Mutations in an antibody Fv against an Anaerolineales carrier domain

The starting design was an antibody Fv modelled against a carrier domain-containing protein from an Anaerolineales bacterium. It sat across helices near the two ends of the target sequence, mostly through its VL loops. All structures and effects here were computed, not measured by experiment.

Target sequence: MSMQTVNMAQIQTTLLDVLSNLAPEKDLSLYESNTGIQEALDIDSFDYLNFLIELESLYGVAVPEADYDQLVTLDDVVDYLLDRL

Starting design: VH: QVQLKESGPGILQPSQTLSLTCSFSGFSDPSEIGAFSWIRQPSGKGLEWLAHIYQDDEKSYNPSLKSRLKISKDTSNNQVFLKITSVDTADTATYYCVQRRKAYWGQGTSVTVSS VL: DIVLTQSPGSLAVSLGQRATISCRASESLQLFSFNLLHWYQQKPGQPPKLLIYRASNRASGIPDRFSGSGSRTDFTLTINPVEADDVATYYCQQSYEDPYTFGAGTKLEIK

Numbering runs sequentially along each chain, and binder residues are marked VH or VL. In CDR-L1, VL L31, F32, F34 and L36 covered a largely hydrophobic patch that included target M8, Q12, L74, V78 and L82. At its edge, VL S33 hydrogen-bonded to target D75 and VL R54 formed a salt bridge with target D79. VH Y54, VL Y96 and VH R101 hydrogen-bonded to the target backbone at V6, A9 and D83, respectively.

The first design combined VL F32W and VL Y100N, and the predicted verdict was strongly detrimental. VL F32 had rested against target Q12, S33, L74 and V78, while VL Y100 in CDR-L3 had no consistent contact. The variant could not be placed reliably, so contacts did not show which mutation was responsible. The starting design remained the baseline.

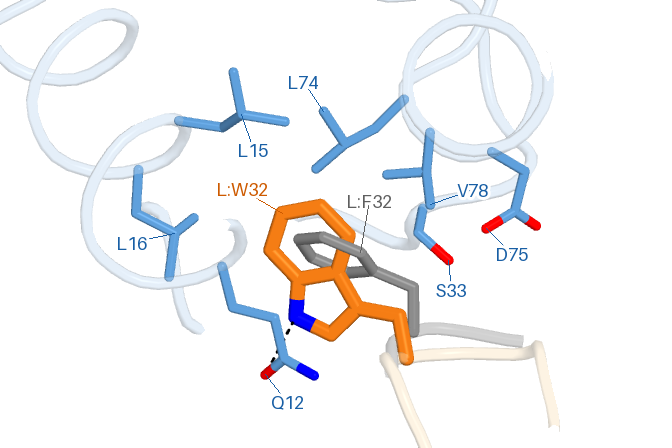
VL F32W near target Q12, S33, L74 and V78, with the old side chain gray, the new one orange and target residues blue. Here and below, any dashes link polar atoms that lie close in one sampled model; the text goes by what most predictions agree on, which may be fewer bonds.

According to the prediction, VL L31F with VL D98G made the binder better at holding the target. Leucine had touched target Q12 and V78, and phenylalanine also reached M8, I11 and L82, spanning both helices. VL position 98 went from no stable contact to grazing target V6. Fuller hydrophobic packing was the likelier explanation, though this design did not separate the mutations. Both entered the baseline.

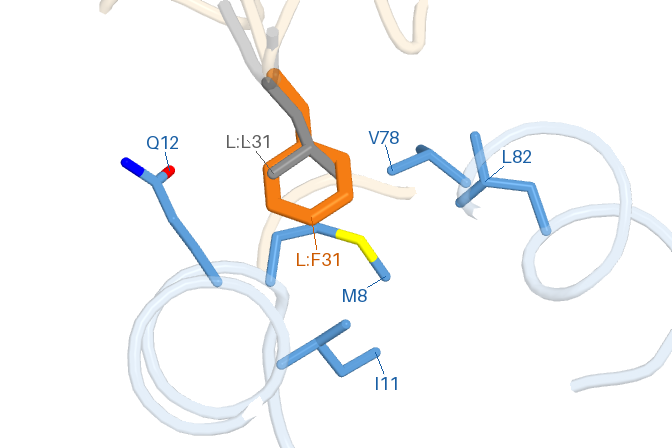
VL L31F among target M8, I11, Q12, V78 and L82.

Taken together, VL F31W, F32I, S95H and Y96G appeared to disfavor predicted binding heavily. The two phenylalanines had covered the hydrophobic patch, while VL Y96 and, marginally, VL S95 had touched target M8. No dependable pose emerged. Reshaping so much of one surface may have spoiled the fit, and the baseline was kept.

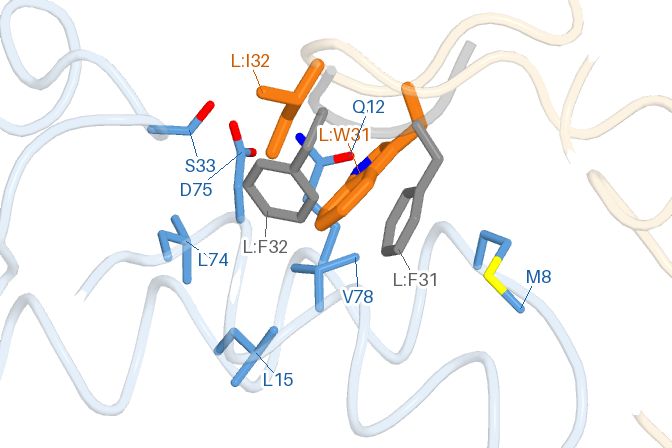
VL F31W and F32I, overlaid on the earlier pose, near target M8, Q12, L74 and V78.

The VL F34R variant came next, and its computed verdict was beneficial. Phenylalanine had lain against target D75, V78, D79 and L82. Arginine still packed against D75 and L82 and added salt bridges to both aspartates, so a long, positive side chain seemed to suit this acidic rim better than a neutral ring. The mutation was carried forward.

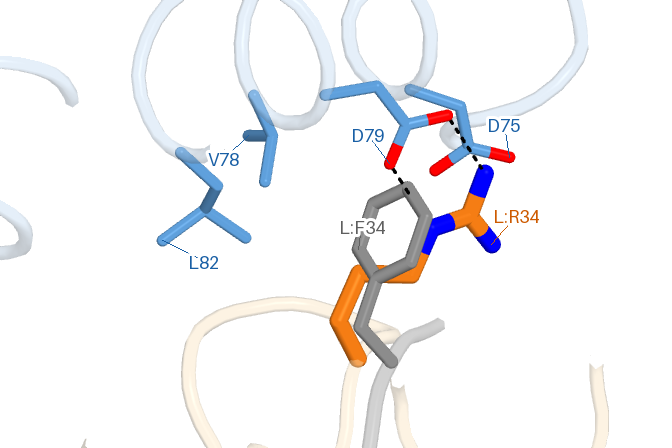
VL F34R beside target D75, V78, D79 and L82.

In the prediction, VH R101Y in CDR-H3 left the binder no better or worse at holding the target. Both side chains leaned on target D83. Tyrosine removed a positive charge from beside target R84, but any relief of repulsion brought no clear benefit, and the baseline kept its arginine.

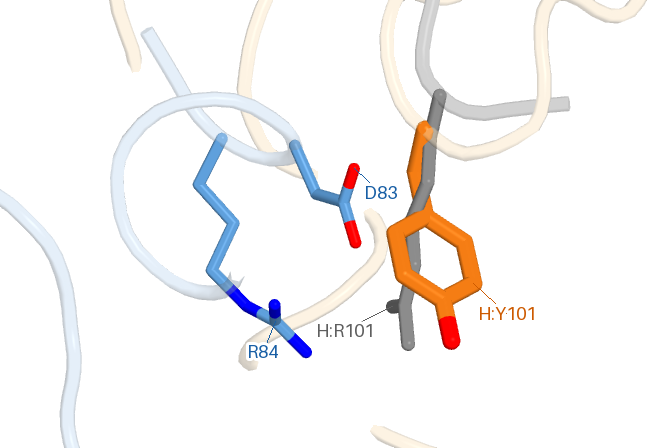
VH R101Y next to target D83 and R84.

As a pair, VH R101Y and VL Y100R appeared to disfavor modelled binding strongly. The binder shifted on the target, VH position 101 lost its contact with target D83, and VL R100, like the tyrosine before it, found no lasting partner. Since VH R101Y alone had been neutral, the new arginine or the combination was probably unsuited to this background. The baseline did not change.

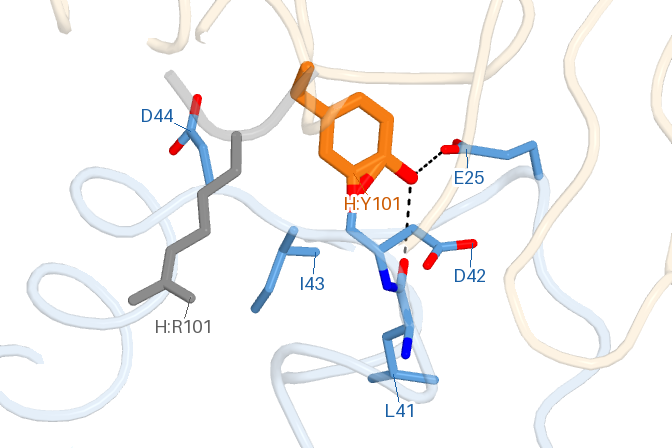
VH R101Y, with the old binder overlaid on the new pose, near target E25, L41, D42, I43 and D44.

For the reversion VL F31L, the predicted verdict was strongly detrimental. Leucine still touched target M8, Q12, V78 and L82 but no longer reached I11. Its neighbors lost packing too: VL F32 with target L15, and VL R34 and R54 with target L82. This suggested that the ring both filled the patch and helped seat the surrounding residues. Phenylalanine stayed.

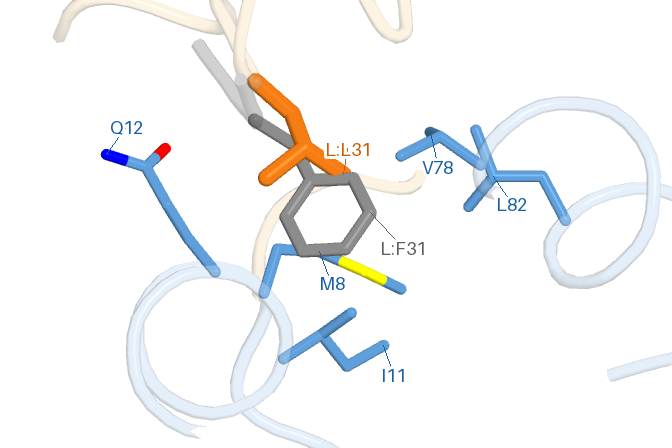
VL F31L among target M8, I11, Q12, V78 and L82.

According to the prediction, VH D56S in CDR-H2 made the binder neither better nor worse at holding the target. Aspartate had only brushed target S2, Y59 and G60, and serine settled against G60. The negative charge seemed to matter little at this peripheral site, and the mutation was not adopted.

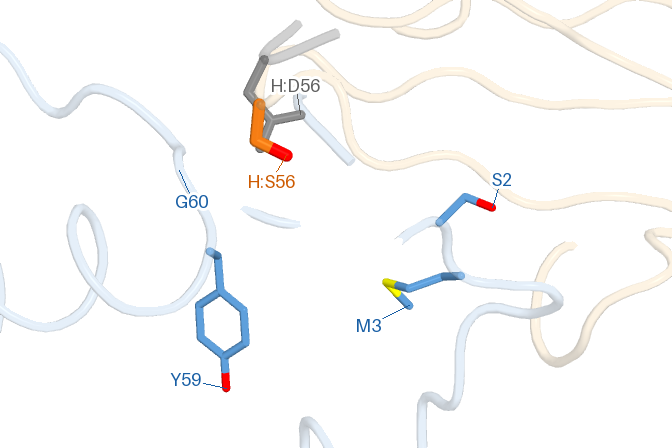
VH D56S near target S2, M3, Y59 and G60.

Taken as a set, VH R101Y with VL L36V, G98D and Y100R appeared to favor predicted binding. VH Y101 packed against target R84 as well as D83, while the smaller VL V36 kept target L82 and gave up M8. Two previously idle CDR-L3 positions engaged: VL D98 hydrogen-bonded to the backbone of target V6 through both main chain and side chain, and VL R100 bonded to the backbone of target L85. The unchanged VH Q55 and VH R100 also gained bonds to the target backbone, at A62 and L82.

All four mutations entered the baseline. Two of them had fared badly as a pair, and aspartate at VL 98 had made no stable contact in the starting design, so the new bonds probably depended on the combination.

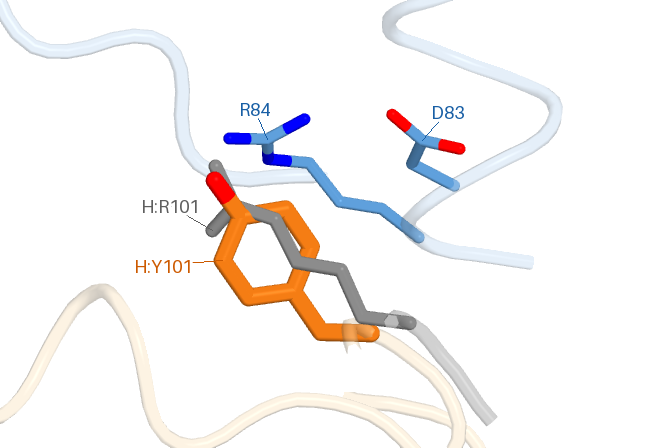
VH R101Y alongside target D83 and R84.

The next variant carried VH Y54S, D56S and K59Y with VL D98M, and its computed verdict was severely detrimental. The serines lost the contacts of VH Y54 with target V6 and L85 and of VH D56 with target G60. VL M98 touched target T5 instead of bonding to V6, and VH Y59 picked up target M1. Because VH D56S had been neutral earlier, losing the hydrogen bonds to V6 was the more plausible cause. None was kept.

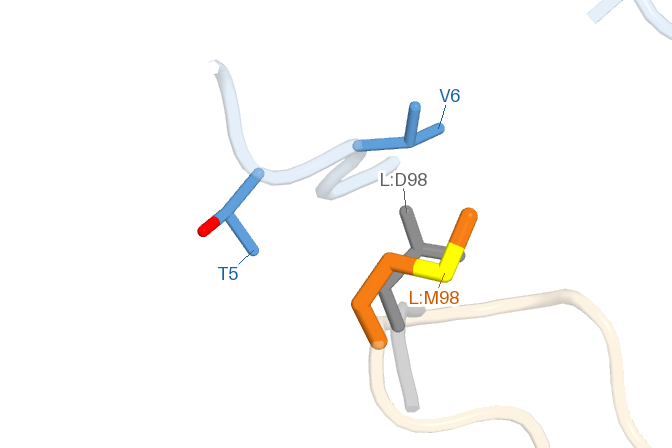
VL D98M beside target T5 and V6.

By the prediction, VH S31T and Y101N with VL D98F and R100K made the binder much worse at holding the target. In CDR-H1, threonine sat more closely on target A62 and P64 than serine had, and VH K102 gained a salt bridge to target D83. However, VH N101 lost the packing on target D83 and R84, and VL F98 and K100 merely skimmed target V6 and L85, where there had been hydrogen bonds. The losses apparently outweighed the gains, and the baseline stood.

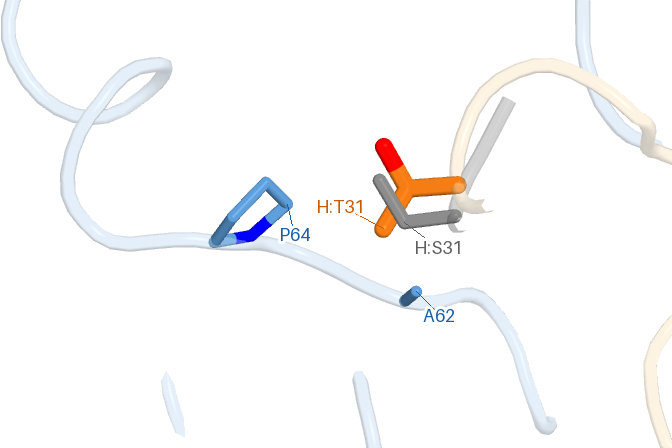
VH S31T beside target A62 and P64.

In combination, VH Y54M and Y101D with VL F31H and D98E appeared to disfavor computed binding sharply. The model gave no trustworthy placement, so any explanation rested on chemistry alone. Histidine brought polarity to the hydrophobic patch, aspartate put a negative charge near target D83, and both side chains that had bonded to target V6 were altered. The design was dropped.

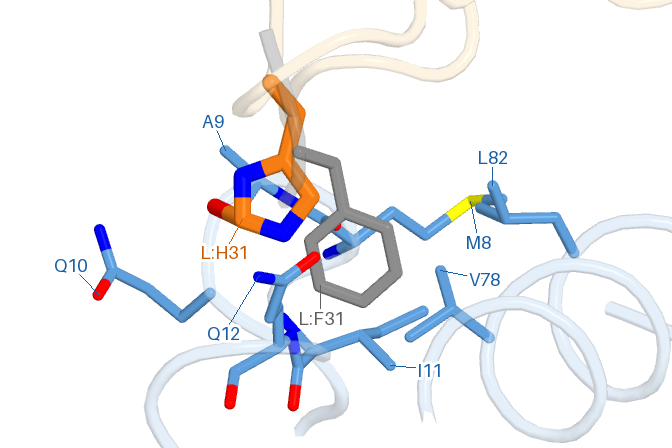
VL F31H near target M8, I11, Q12, V78 and L82.

For VL E97T in CDR-L3, the predicted verdict was inconsequential. Glutamate had rested on target N7, whereas threonine hydrogen-bonded to the backbone of target V6. One contact seemed to substitute for the other, and the baseline retained glutamate.

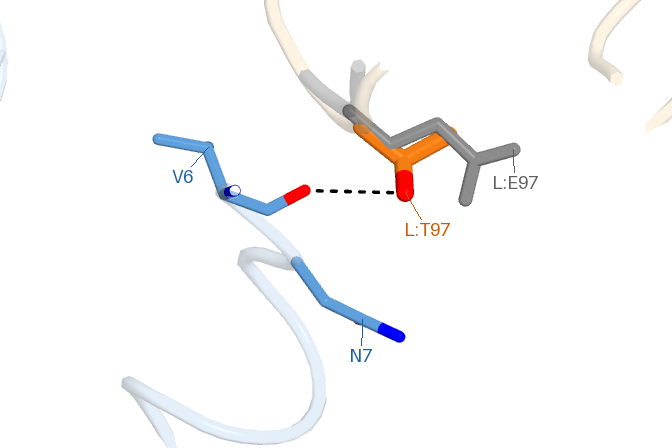
VL E97T next to target V6 and N7.

According to the prediction, VL F31I made the binder worse at holding the target. Isoleucine kept target V78 and L82 but lost M8, I11 and Q12, and the backbone bond between VL Y96 and target M8 disappeared. The shorter, branched side chain apparently could not span both helices, and gains elsewhere, including a hydrogen bond from VH Y101 to target R84, did not compensate. The baseline was unchanged.

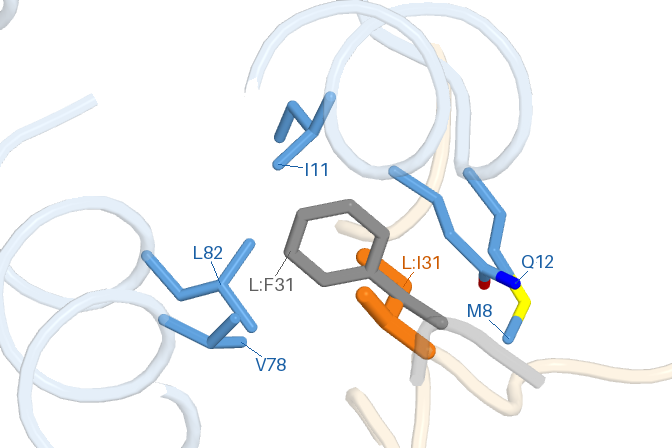
VL F31I among target M8, I11, Q12, V78 and L82.

Taken together, VH Y101N with VL F31V, Y96V and R100F appeared to disfavor predicted binding greatly. VL V31 reached only target M8 and V78, VL V96 kept its backbone bond to M8 but lost the packing, and VL F100 lost the bond to target L85. VH N101 still touched target D83 and R84 and bonded to the D83 backbone. Thinner hydrophobic coverage probably contributed, though no mutation was isolated, and none was retained.

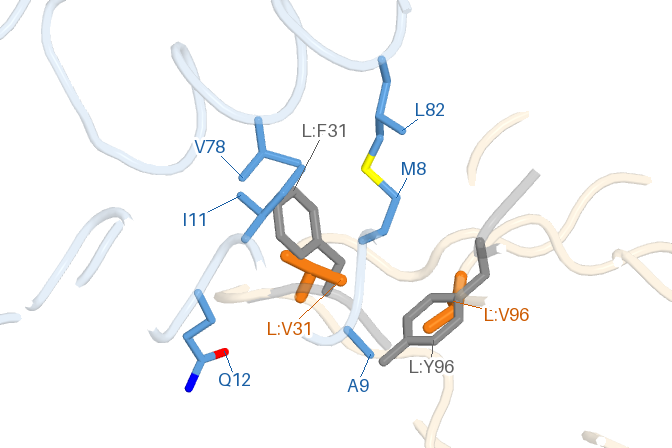
VL F31V and Y96V near target M8, A9, I11, Q12, V78 and L82.

The best design overall carried VH R101Y and VL L31F, F34R, L36V and Y100R, with VL 98 back at its original aspartate. It had a confidently modelled interface and was predicted to bind far better than the start.

Final design: VH: QVQLKESGPGILQPSQTLSLTCSFSGFSDPSEIGAFSWIRQPSGKGLEWLAHIYQDDEKSYNPSLKSRLKISKDTSNNQVFLKITSVDTADTATYYCVQRYKAYWGQGTSVTVSS VL: DIVLTQSPGSLAVSLGQRATISCRASESLQFFSRNVLHWYQQKPGQPPKLLIYRASNRASGIPDRFSGSGSRTDFTLTINPVEADDVATYYCQQSYEDPRTFGAGTKLEIK

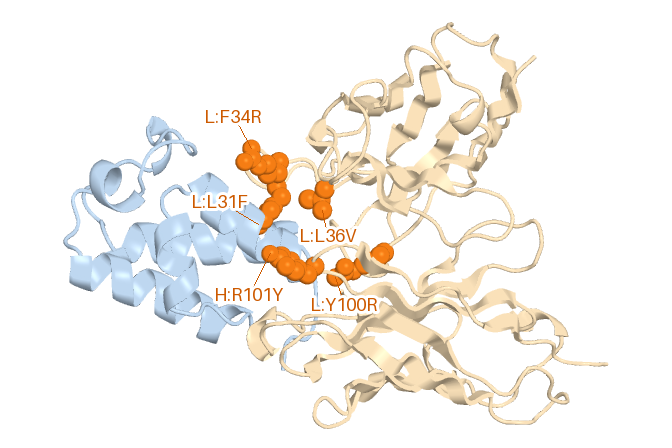
The whole final complex, with the target pale blue, the binder pale orange and side chains that differ from the start as orange spheres.

The predictions favored a hydrophobic center with a charged rim. Phenylalanine at VL 31 best spanned target M8, I11, Q12, V78 and L82, with VL F32 covering target L15, L16 and L74 alongside it. The acidic edge of target D75, D79 and D83 suited arginine at VL 34, supported by VL S33 and R54. Hydrogen bonds to the target backbone completed the interface, from VH Y54 and VL D98 to V6, VH R100 to L82 and VL R100 to L85. VH Y101, VL V36, VL D98 and VL R100 were favored as a group, so they are best kept together.

The predictions argued against smaller aliphatic residues at VL 31 and, on the weaker evidence of combined mutations, against replacing VL F32 or removing the bonds to target V6 and L85. VH 56 and VL 97 each tolerated a small hydroxyl-bearing side chain with little expected effect on binding.